# Designing a minibinder against a Chloroflexota beta flower protein

The target is a 4-fold beta flower domain-containing protein from a Chloroflexota bacterium, possibly just one domain of it: MAKKKRKERPGYIWNTYGDWCATLVDGHIWDLRGNWIGWIDENRDVYKADGEWIGTLSRDMRILRKRTARSRALQEHIPETPPKPELPARATLPPSFAELTYSEIDVLEEDPQAFQRISDLKKDMD

The starting design is an 83-residue helical minibinder: LSLLMKEFLEEARKLIGDEEYYEAKRAFEESKNDEEILKVMRKLKKLVETKEGYPEFFFDVMIERMERIWKRHLERAERGLIQ

Modelled complex:
């Protein structure tokens, strides 16, 4: 039998109001309908399927950015859509979220359509 | 006081004197629910919005955050009563 790493349990991505917004599995992000919508990198930076950076995944599993965060060029290396994993039908209860300072933005609260919106950014954003 | 109320007060302090600051702080401390907190925030915003150096977005954003907290608490109370 081939050795396999034990997969982590799915992560639930929330907004601050405790709504379940997406599911994280092995670094890839799936919407509630099971569509692949993005991924995170080793720094927990969150990218949409088109390569747009939208924020950083916090310890309490919200997508946060600083209010002053600058736009980034689109990520040109987009991973292949992974095979669809087993996804939960229901989330657990949301955790208690840390309060946000003014400088922190909950991306999915500010823009619930962030993953669906097609980026108009260009790679030469200077 | 919560982080939200502390941050709101700290920003307002840049625009008002000590008397008005301590009055607002006491009003927050005496608030018993989200609705009372919002009334204090709105009153304080009206006081500071005419001052030189008033920030363009801060007070409105923080009030909106508190409004969403209140709405969420009301929604959770309604679910609890139904369930």
């Amino acid at each position: 039998m081939a050795k396999k790493k034990r997969k982590e349990r799915p992560g639930y991505i929330w907004n601050t109001y405790g709504d379940w917004c997406a599911t994280l599995v092995d670094g890839h992000i799936w919407d509630l309908r099971g569509n692949w919508i993005g991924w995170i990198d080793e720094n927990r930076d969150v990218y949409k399927a088109d390569g747009e950076w939208i924020g950083t995944l916090s310890r309490d599993m919200r997508i946060l950015r600083k209010r002053t965060a600058r736009s980034r060029a689109l990520q040109e290396h987009i991973p292949e859509t992974p095979p669809k994993p087993e996804l939960p039908a229901r989330a657990t209860l949301p955790p208690s979220f840390a309060e946000l300072t003014y400088s922190e933005i909950d991306v999915l609260e500010e823009d619930p359509q962030a993953f669906q919106r097609i980026s108009d950014l260009k790679k030469d954003m200077d | 006081l919560s982080l939200l109320m502390k941050e709101f007060l700290e920003e307002a302090r840049k625009l008002i004197g000590d008397e008005e600051y301590y009055e607002a702080k006491r009003a927050f401390e005496e608030s018993k629910n989200d609705e009372e907190i919002l009334k204090v925030m709105r009153k304080l915003k009206k006081l500071v919005e005419t001052k030189e150096g008033y920030p363009e977005f801060f007070f409105d954003v923080m009030i909106e955050r508190m409004e969403r907290i209140w709405k969420r608490h009301l929604e959770r109370a309604e679910r609890g009563l139904i369930q």

The site is mostly loop, taking in target residues Tyr17, Gly18, Arg67 and a stretch from Leu93 to Tyr102, with Glu104 and Ile105 on a strand and Glu109 on a helix. The binder meets it with helices 1 and 4. Every structure and binding change here is a computational prediction, not a measurement. Each mutant is made from, and compared with, the best design so far, called the parent.

Mutant 1. Do F58E and M62L reduce binding to the target? Result: Yes, the predicted drop is large. In the parent, binder residues Phe58 and Met62 both rest against target Tyr102. The mutant cannot be placed reliably on the target. Adding a charge and reshaping this greasy patch may leave the tyrosine poorly seated, though the two effects cannot be separated.

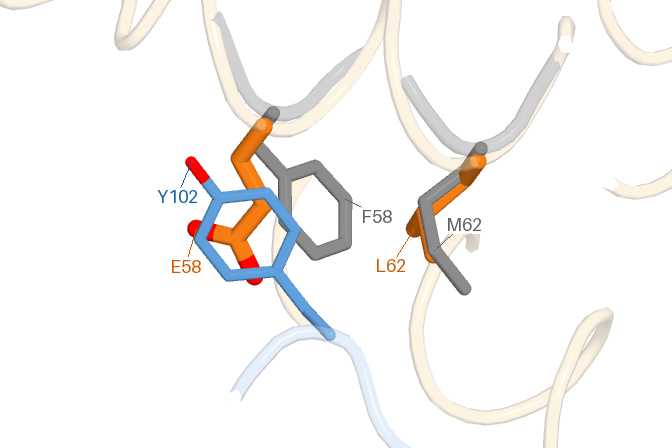
F58E and M62L laid onto the parent's pose by Tyr102, with old side chains gray, new ones orange and target residues blue. These views use one predicted model apiece and draw its polar contacts as dashes; the text goes by what most predictions agree on, which may be fewer bonds.

Mutant 2. If R68Q were built, would it beat the parent at binding? Result: Probably not; it is predicted to fall far short. Binder Arg68 lies against target Tyr17 and forms a salt bridge with target Glu109. With glutamine, no dependable binding mode emerges, suggesting that arginine's reach, charge or both are needed.

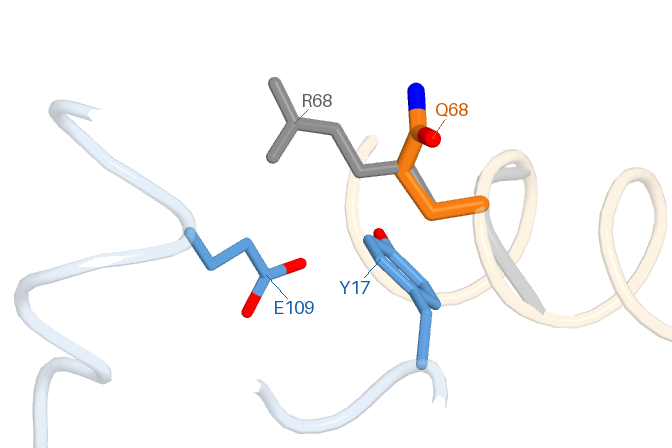
R68Q laid onto the parent's pose, with target Tyr17 and Glu109.

Mutant 3. Do L4A, I16V and I69K favour or disfavour binding? Result: They favour it, the model predicts. Binder Lys69, on helix 4, forms a salt bridge with target Glu99, where isoleucine had no lasting contact. Ala4, on helix 1, nestles against that glutamate in place of Leu4's backbone hydrogen bond, while loop position 16 stays off the interface. Binder Met62 also gains contact with target Thr101, though binder Asp34 comes near the like charge of Glu99. The salt bridge is a plausible contributor, but credit belongs to the trio, which becomes the parent.

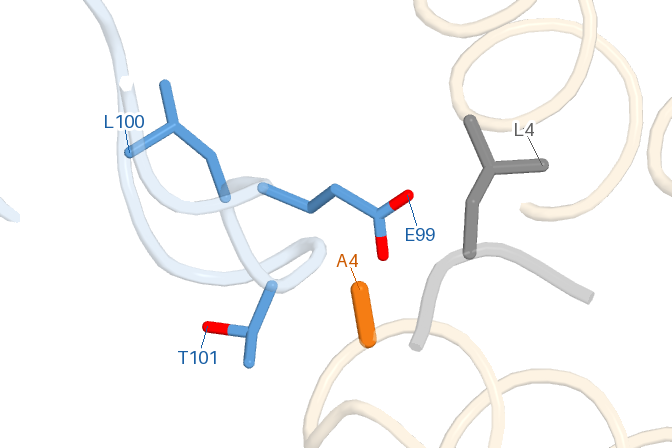
L4A beside target Glu99, Leu100 and Thr101.

Mutant 4. How would you describe the impact of M62W on binding? Result: Negative, by prediction. Binder Trp62 touches target Thr101 and Tyr102 just as methionine did, but the binder's Ala4 contact and Lys69 salt bridge with target Glu99 disappear. Binder Leu3 engages Glu99 and Thr101 instead. The bulky ring probably nudges the binder into a poorer fit.

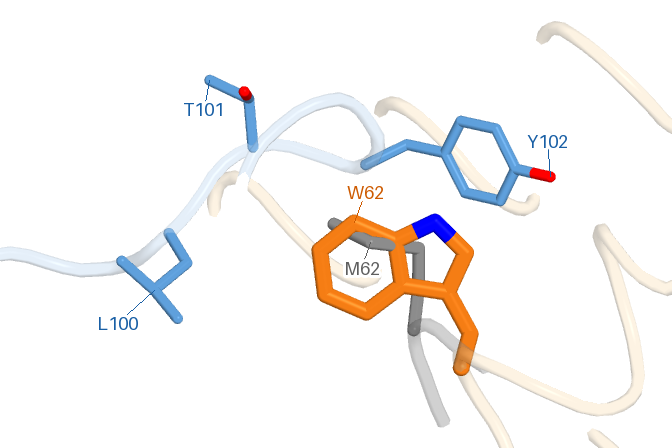
M62W with target Leu100, Thr101 and Tyr102.

Mutant 5. Can you tell whether M5V and E7A damage the interface? Result: Yes, predicted binding suffers badly. Binder Glu7 lay against target Thr101 and Tyr102 and hydrogen-bonded to the Tyr102 backbone; alanine does neither. Binder Met5 only grazed target Glu99, and valine loses that touch. A new salt bridge from binder Arg68 to target Glu110 does not compensate. Glu7 is the likelier loss, though this pair cannot prove it.

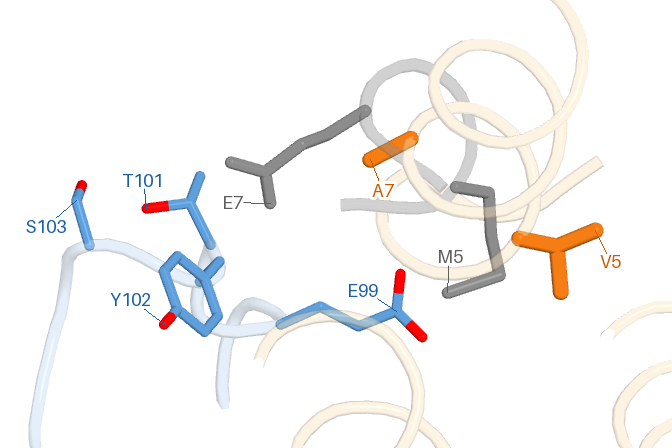
E7A and M5V near target Glu99, Thr101 and Tyr102.

Mutant 6. Do F58Y and M62G weaken binding? Result: Yes, sharply, in the prediction. Binder Phe58 and Met62 had flanked target Tyr102, with Met62 also reaching Thr101, and the mutant's position is now uncertain. Glycine removes a side chain and tends to destabilise helices, while tyrosine adds a hydroxyl to accommodate. Either could be responsible.

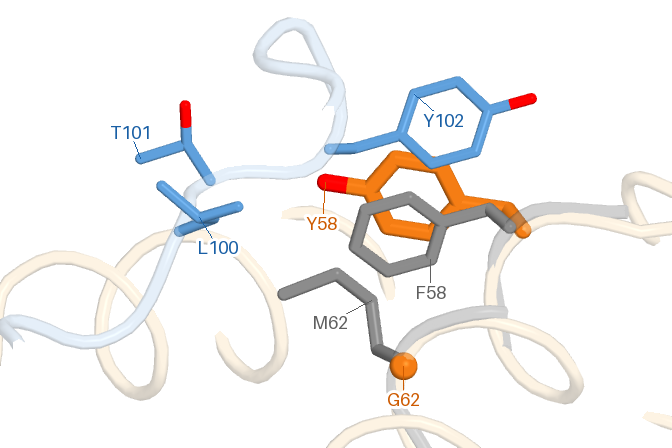
M62G and F58Y laid onto the parent's pose, with target Leu100, Thr101 and Tyr102.

Mutant 7. Would a binder carrying M62L, K69N and R72M outdo the parent? Result: Probably not; its modelled binding is far weaker. Binder Leu62 keeps target Thr101 but loses Tyr102, and Asn69 merely brushes target Glu99, without the salt bridge. Binder Met72 settles against target Phe97, giving up arginine's packing and backbone hydrogen bond at target Tyr17 and its salt bridge to Asp19. Three parts of the interface change at once, so the blame cannot be assigned.

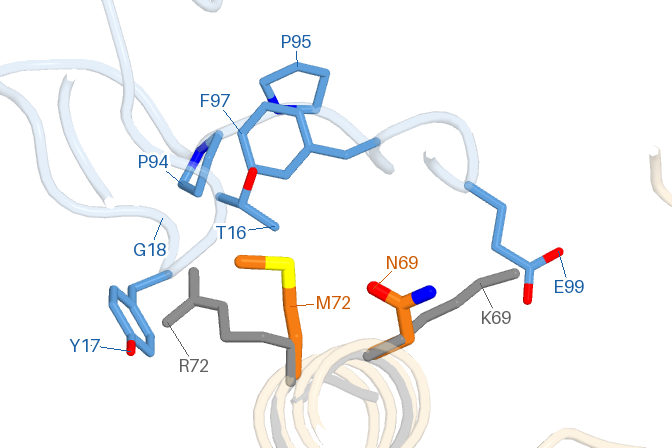
R72M and K69N near target Tyr17, Phe97 and Glu99, with the old binder laid onto the new pose.

Mutant 8. Do F57I, R65Q and R68L help or hinder binding? Result: They are predicted to hinder it greatly. Binder Phe57 hardly met target Tyr102, but Arg65 hydrogen-bonded to the target backbone at Leu100, Thr101 and Glu104, and Arg68 held target Tyr17 and Glu109. The mutant finds no convincing placement. Given mutant 2, losing Arg68 might be enough by itself.

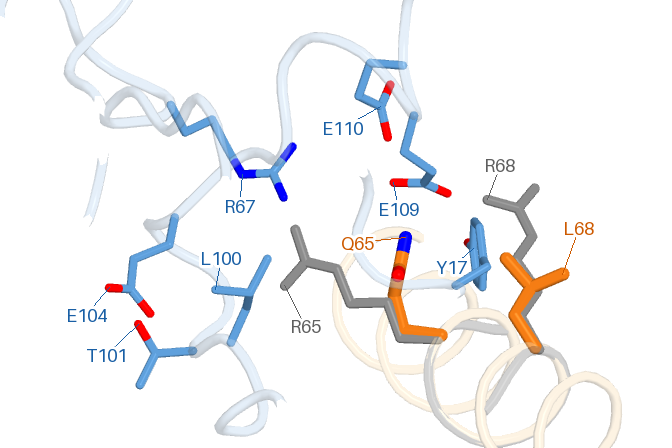
R65Q and R68L laid onto the parent's pose, with target Tyr17, Thr101, Glu104 and Glu109.

Mutant 9. What impact does S2E have on binding? Result: Negligible, most likely, according to the model. Near the binder's N-terminus, Ser2 hydrogen-bonds to target Glu99. Glutamate bonds to that residue's backbone and touches target Ala98, while binder Arg65 loses its bond to target Leu100. The exchange appears even, and the parent keeps serine.

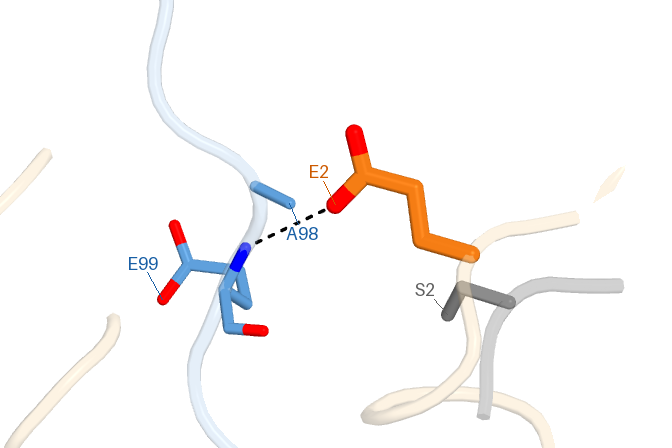
S2E beside target Ala98 and Glu99.

Mutant 10. Does A4L harm the interface? Result: Yes, computed binding falls. Restoring binder Leu4 swaps alanine's packing against target Glu99 for a backbone hydrogen bond. Binder Leu3 picks up contacts, but Met62 loses target Thr101. This reversal isolates one change from mutant 3 and suggests that a small side chain here lets the binder sit better.

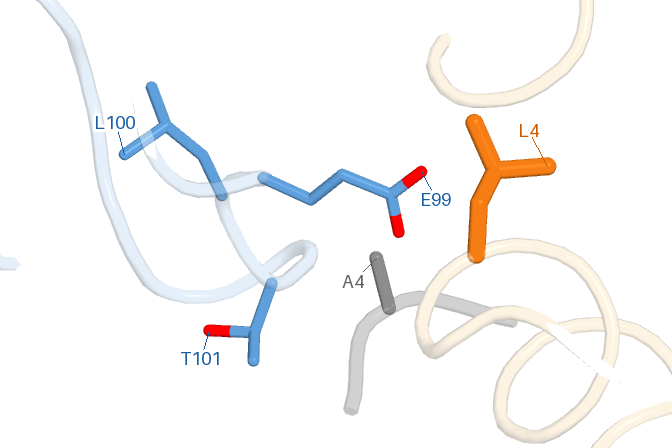
A4L with target Glu99, Leu100 and Thr101.

Mutant 11. Does E7T reduce binding? Result: Yes, the model predicts a steep decline. Binder Thr7 keeps none of glutamate's contacts with target Thr101 and Tyr102, and binder Arg65 loses its bond to the target's Leu100 backbone. Like alanine in mutant 5, threonine seems too short to reach the loop.

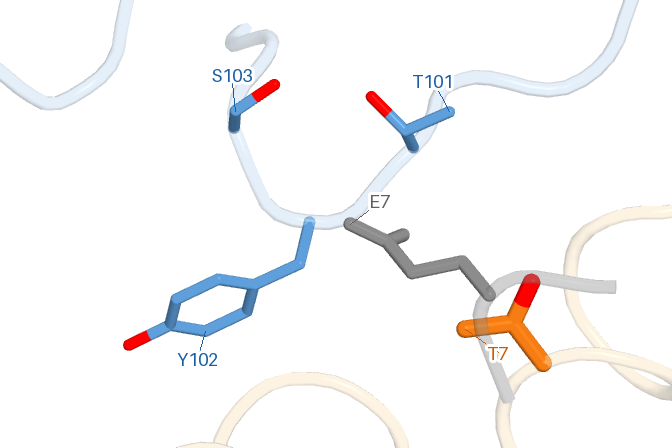
E7T near target Thr101, Tyr102 and Ser103.

Mutant 12. Would R65D, if made, bind better than the parent? Result: Probably not; it is expected to do much worse. Binder Arg65 sits near target Arg67, so reversing its charge looks attractive on paper. Yet the mutant has no reliable docked arrangement. Aspartate is short and cannot donate arginine's hydrogen bonds to the target backbone, which likely matter more than the repulsion.

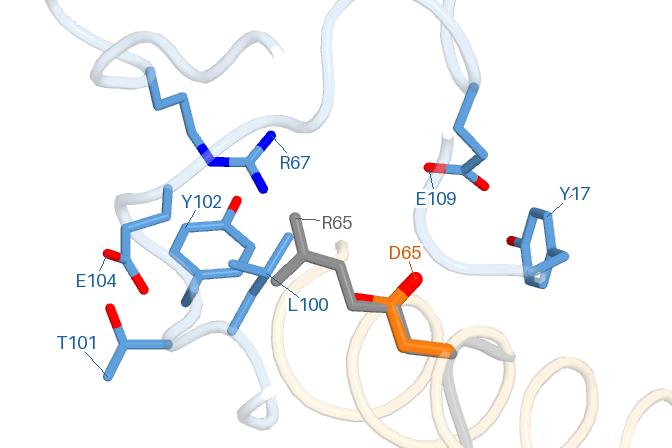
R65D laid onto the parent's pose, with target Arg67, Leu100, Thr101 and Glu104.

Mutant 13. Does F57D favour or disfavour binding? Result: It favours predicted binding. In the loop before the binder's helix 4, Phe57 only skimmed target Tyr102. Aspartate both touches and hydrogen-bonds to it, plausibly supplying a polar partner for a tyrosine otherwise held largely by greasy neighbours. Farther away, binder Arg76 gains contact with target Gly18 and a salt bridge to Asp19. This mutant becomes the parent.

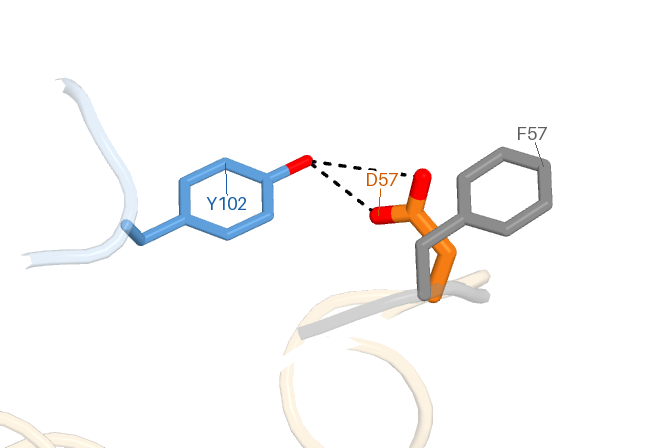
F57D beside target Tyr102.

Mutant 14. How do E7Y, R65D and R68L affect binding? Result: Very negatively, the model predicts. They replace the binder side chains that held the target backbone at Thr101, Tyr102 and Glu104 and bridged to target Glu109. No trustworthy complex results. That fits the single changes at all three positions, but says little about Tyr7 itself.

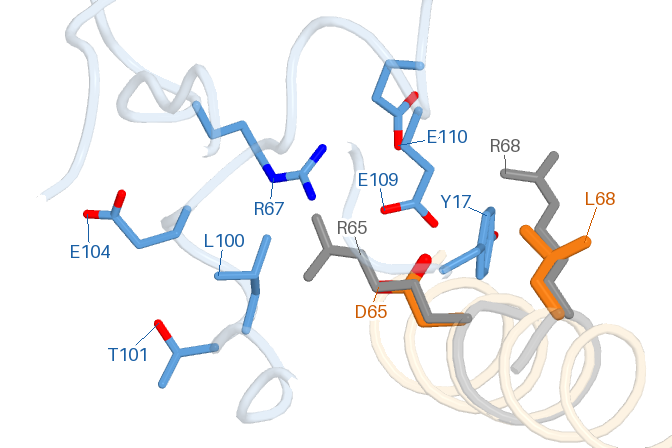
R65D and R68L laid onto the parent's pose, with target Tyr17, Arg67, Glu104 and Glu109.

Mutant 15. Can you say whether E64K and R76Y damage the interface? Result: They are predicted to benefit binding. Binder position 64 makes no lasting target contact with either residue. Binder Tyr76 gives up arginine's contacts with target Tyr17, Gly18 and Asp19 and leans on target Leu93 and Pro94, a nonpolar surface suited to a ring. Binder Arg72 and Glu75 gain hydrogen bonds to target Tyr17. Tyr76 offers the more visible explanation, but neither change is tested alone. Both pass into the parent.

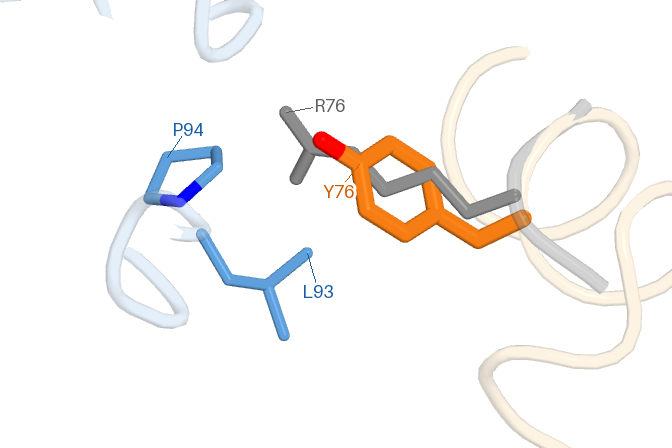
R76Y with target Leu93 and Pro94, the old binder laid onto the new pose.

Mutant 16. Does V61A lower binding? Result: Yes, predicted binding drops a long way. Binder Ala61 still touches target Tyr102, but binder Asp57 loses both its hydrogen bond and its packing there. Valine's extra bulk may hold the tyrosine where aspartate can reach it.

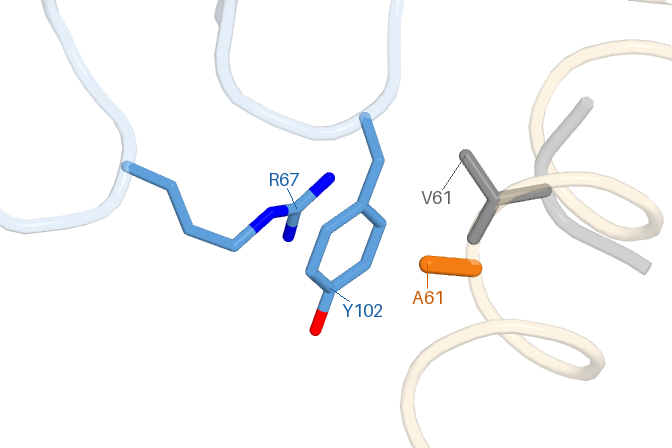
V61A with target Arg67 and Tyr102.

Mutant 17. If built, would R65L with R72T beat the parent? Result: Probably not; computed binding is far poorer. Binder Arg65 bonded to the target backbone at Thr101 and Glu104, and Arg72 did so at Tyr17. The mutant cannot be positioned with any certainty. Leucine's side chain makes no hydrogen bonds and threonine has little reach, so either change could contribute.

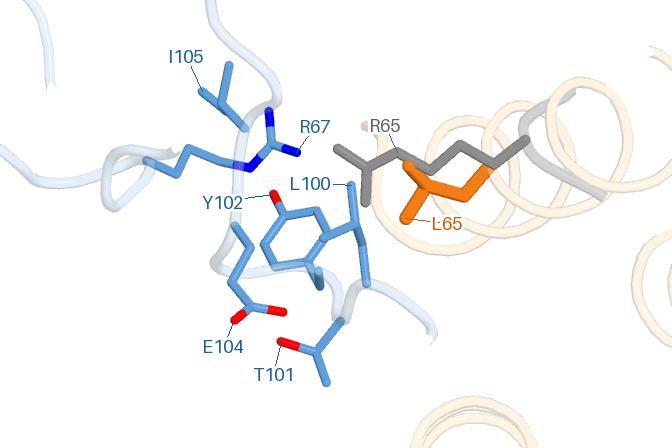
R65L with target Arg67, Thr101, Tyr102 and Glu104.

Mutant 18. Are Y22E and K43R good or bad for binding? Result: Neither, as far as the model can tell. These positions, on binder helices 2 and 3, have no sustained target contact before or after, which probably explains the tie. The parent is unchanged.

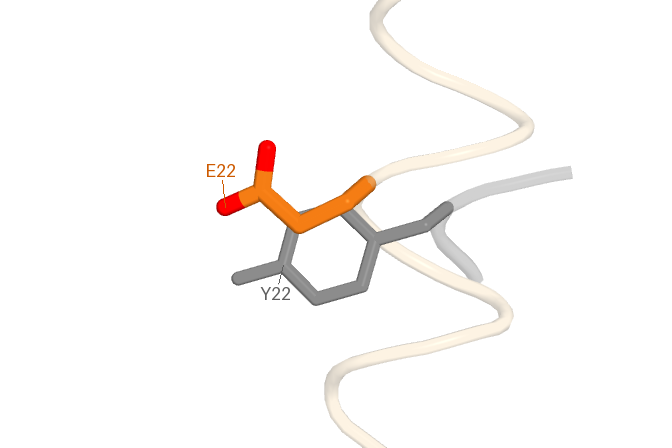
Y22E, with no target residue close enough to be drawn.

The best design is mutant 15, carrying L4A, I16V, F57D, E64K, I69K and R76Y. It has a confidently modelled interface and is predicted to bind far better than the start: LSLAMKEFLEEARKLVGDEEYYEAKRAFEESKNDEEILKVMRKLKKLVETKEGYPEDFFDVMIKRMERKWKRHLEYAERGLIQ

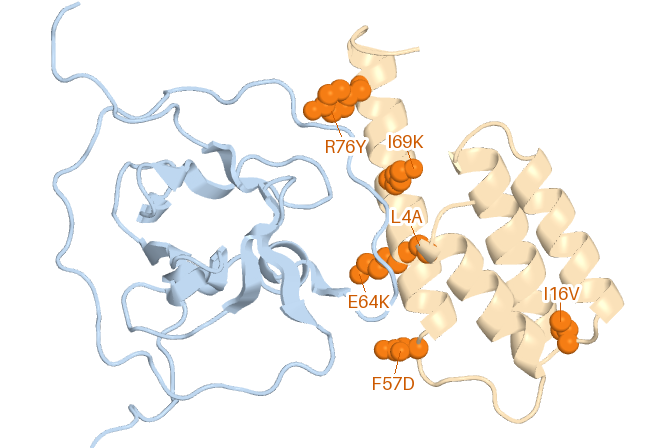
The final complex, with the target pale blue, the binder pale orange and side chains that differ from the start shown as orange spheres.

So what does this target want? The predictions favour surrounding its Tyr102 with nonpolar binder side chains, Phe58, Val61 and Met62, plus a hydrogen-bonding Asp57. They also favour long, charged residues that reach the target's exposed backbone, namely binder Glu7 and Arg65, and an arginine at 68 spanning target Tyr17 and Glu109.

Near target Glu99, the predictions prefer a small alanine at binder position 4. Lys69 pairing with that glutamate, Arg72 against target Tyr17 and Tyr76 over target Leu93 and Pro94 also belong to the best design, though those positions were changed only alongside others.

The predictions argue against shortening binder residues 7, 61, 65 or 68, adding bulk at 4 or 62, and giving up Arg65's hydrogen bonds just to relieve a like-charge pairing. Binder positions 2, 22 and 43 appear tolerant of the changes tried.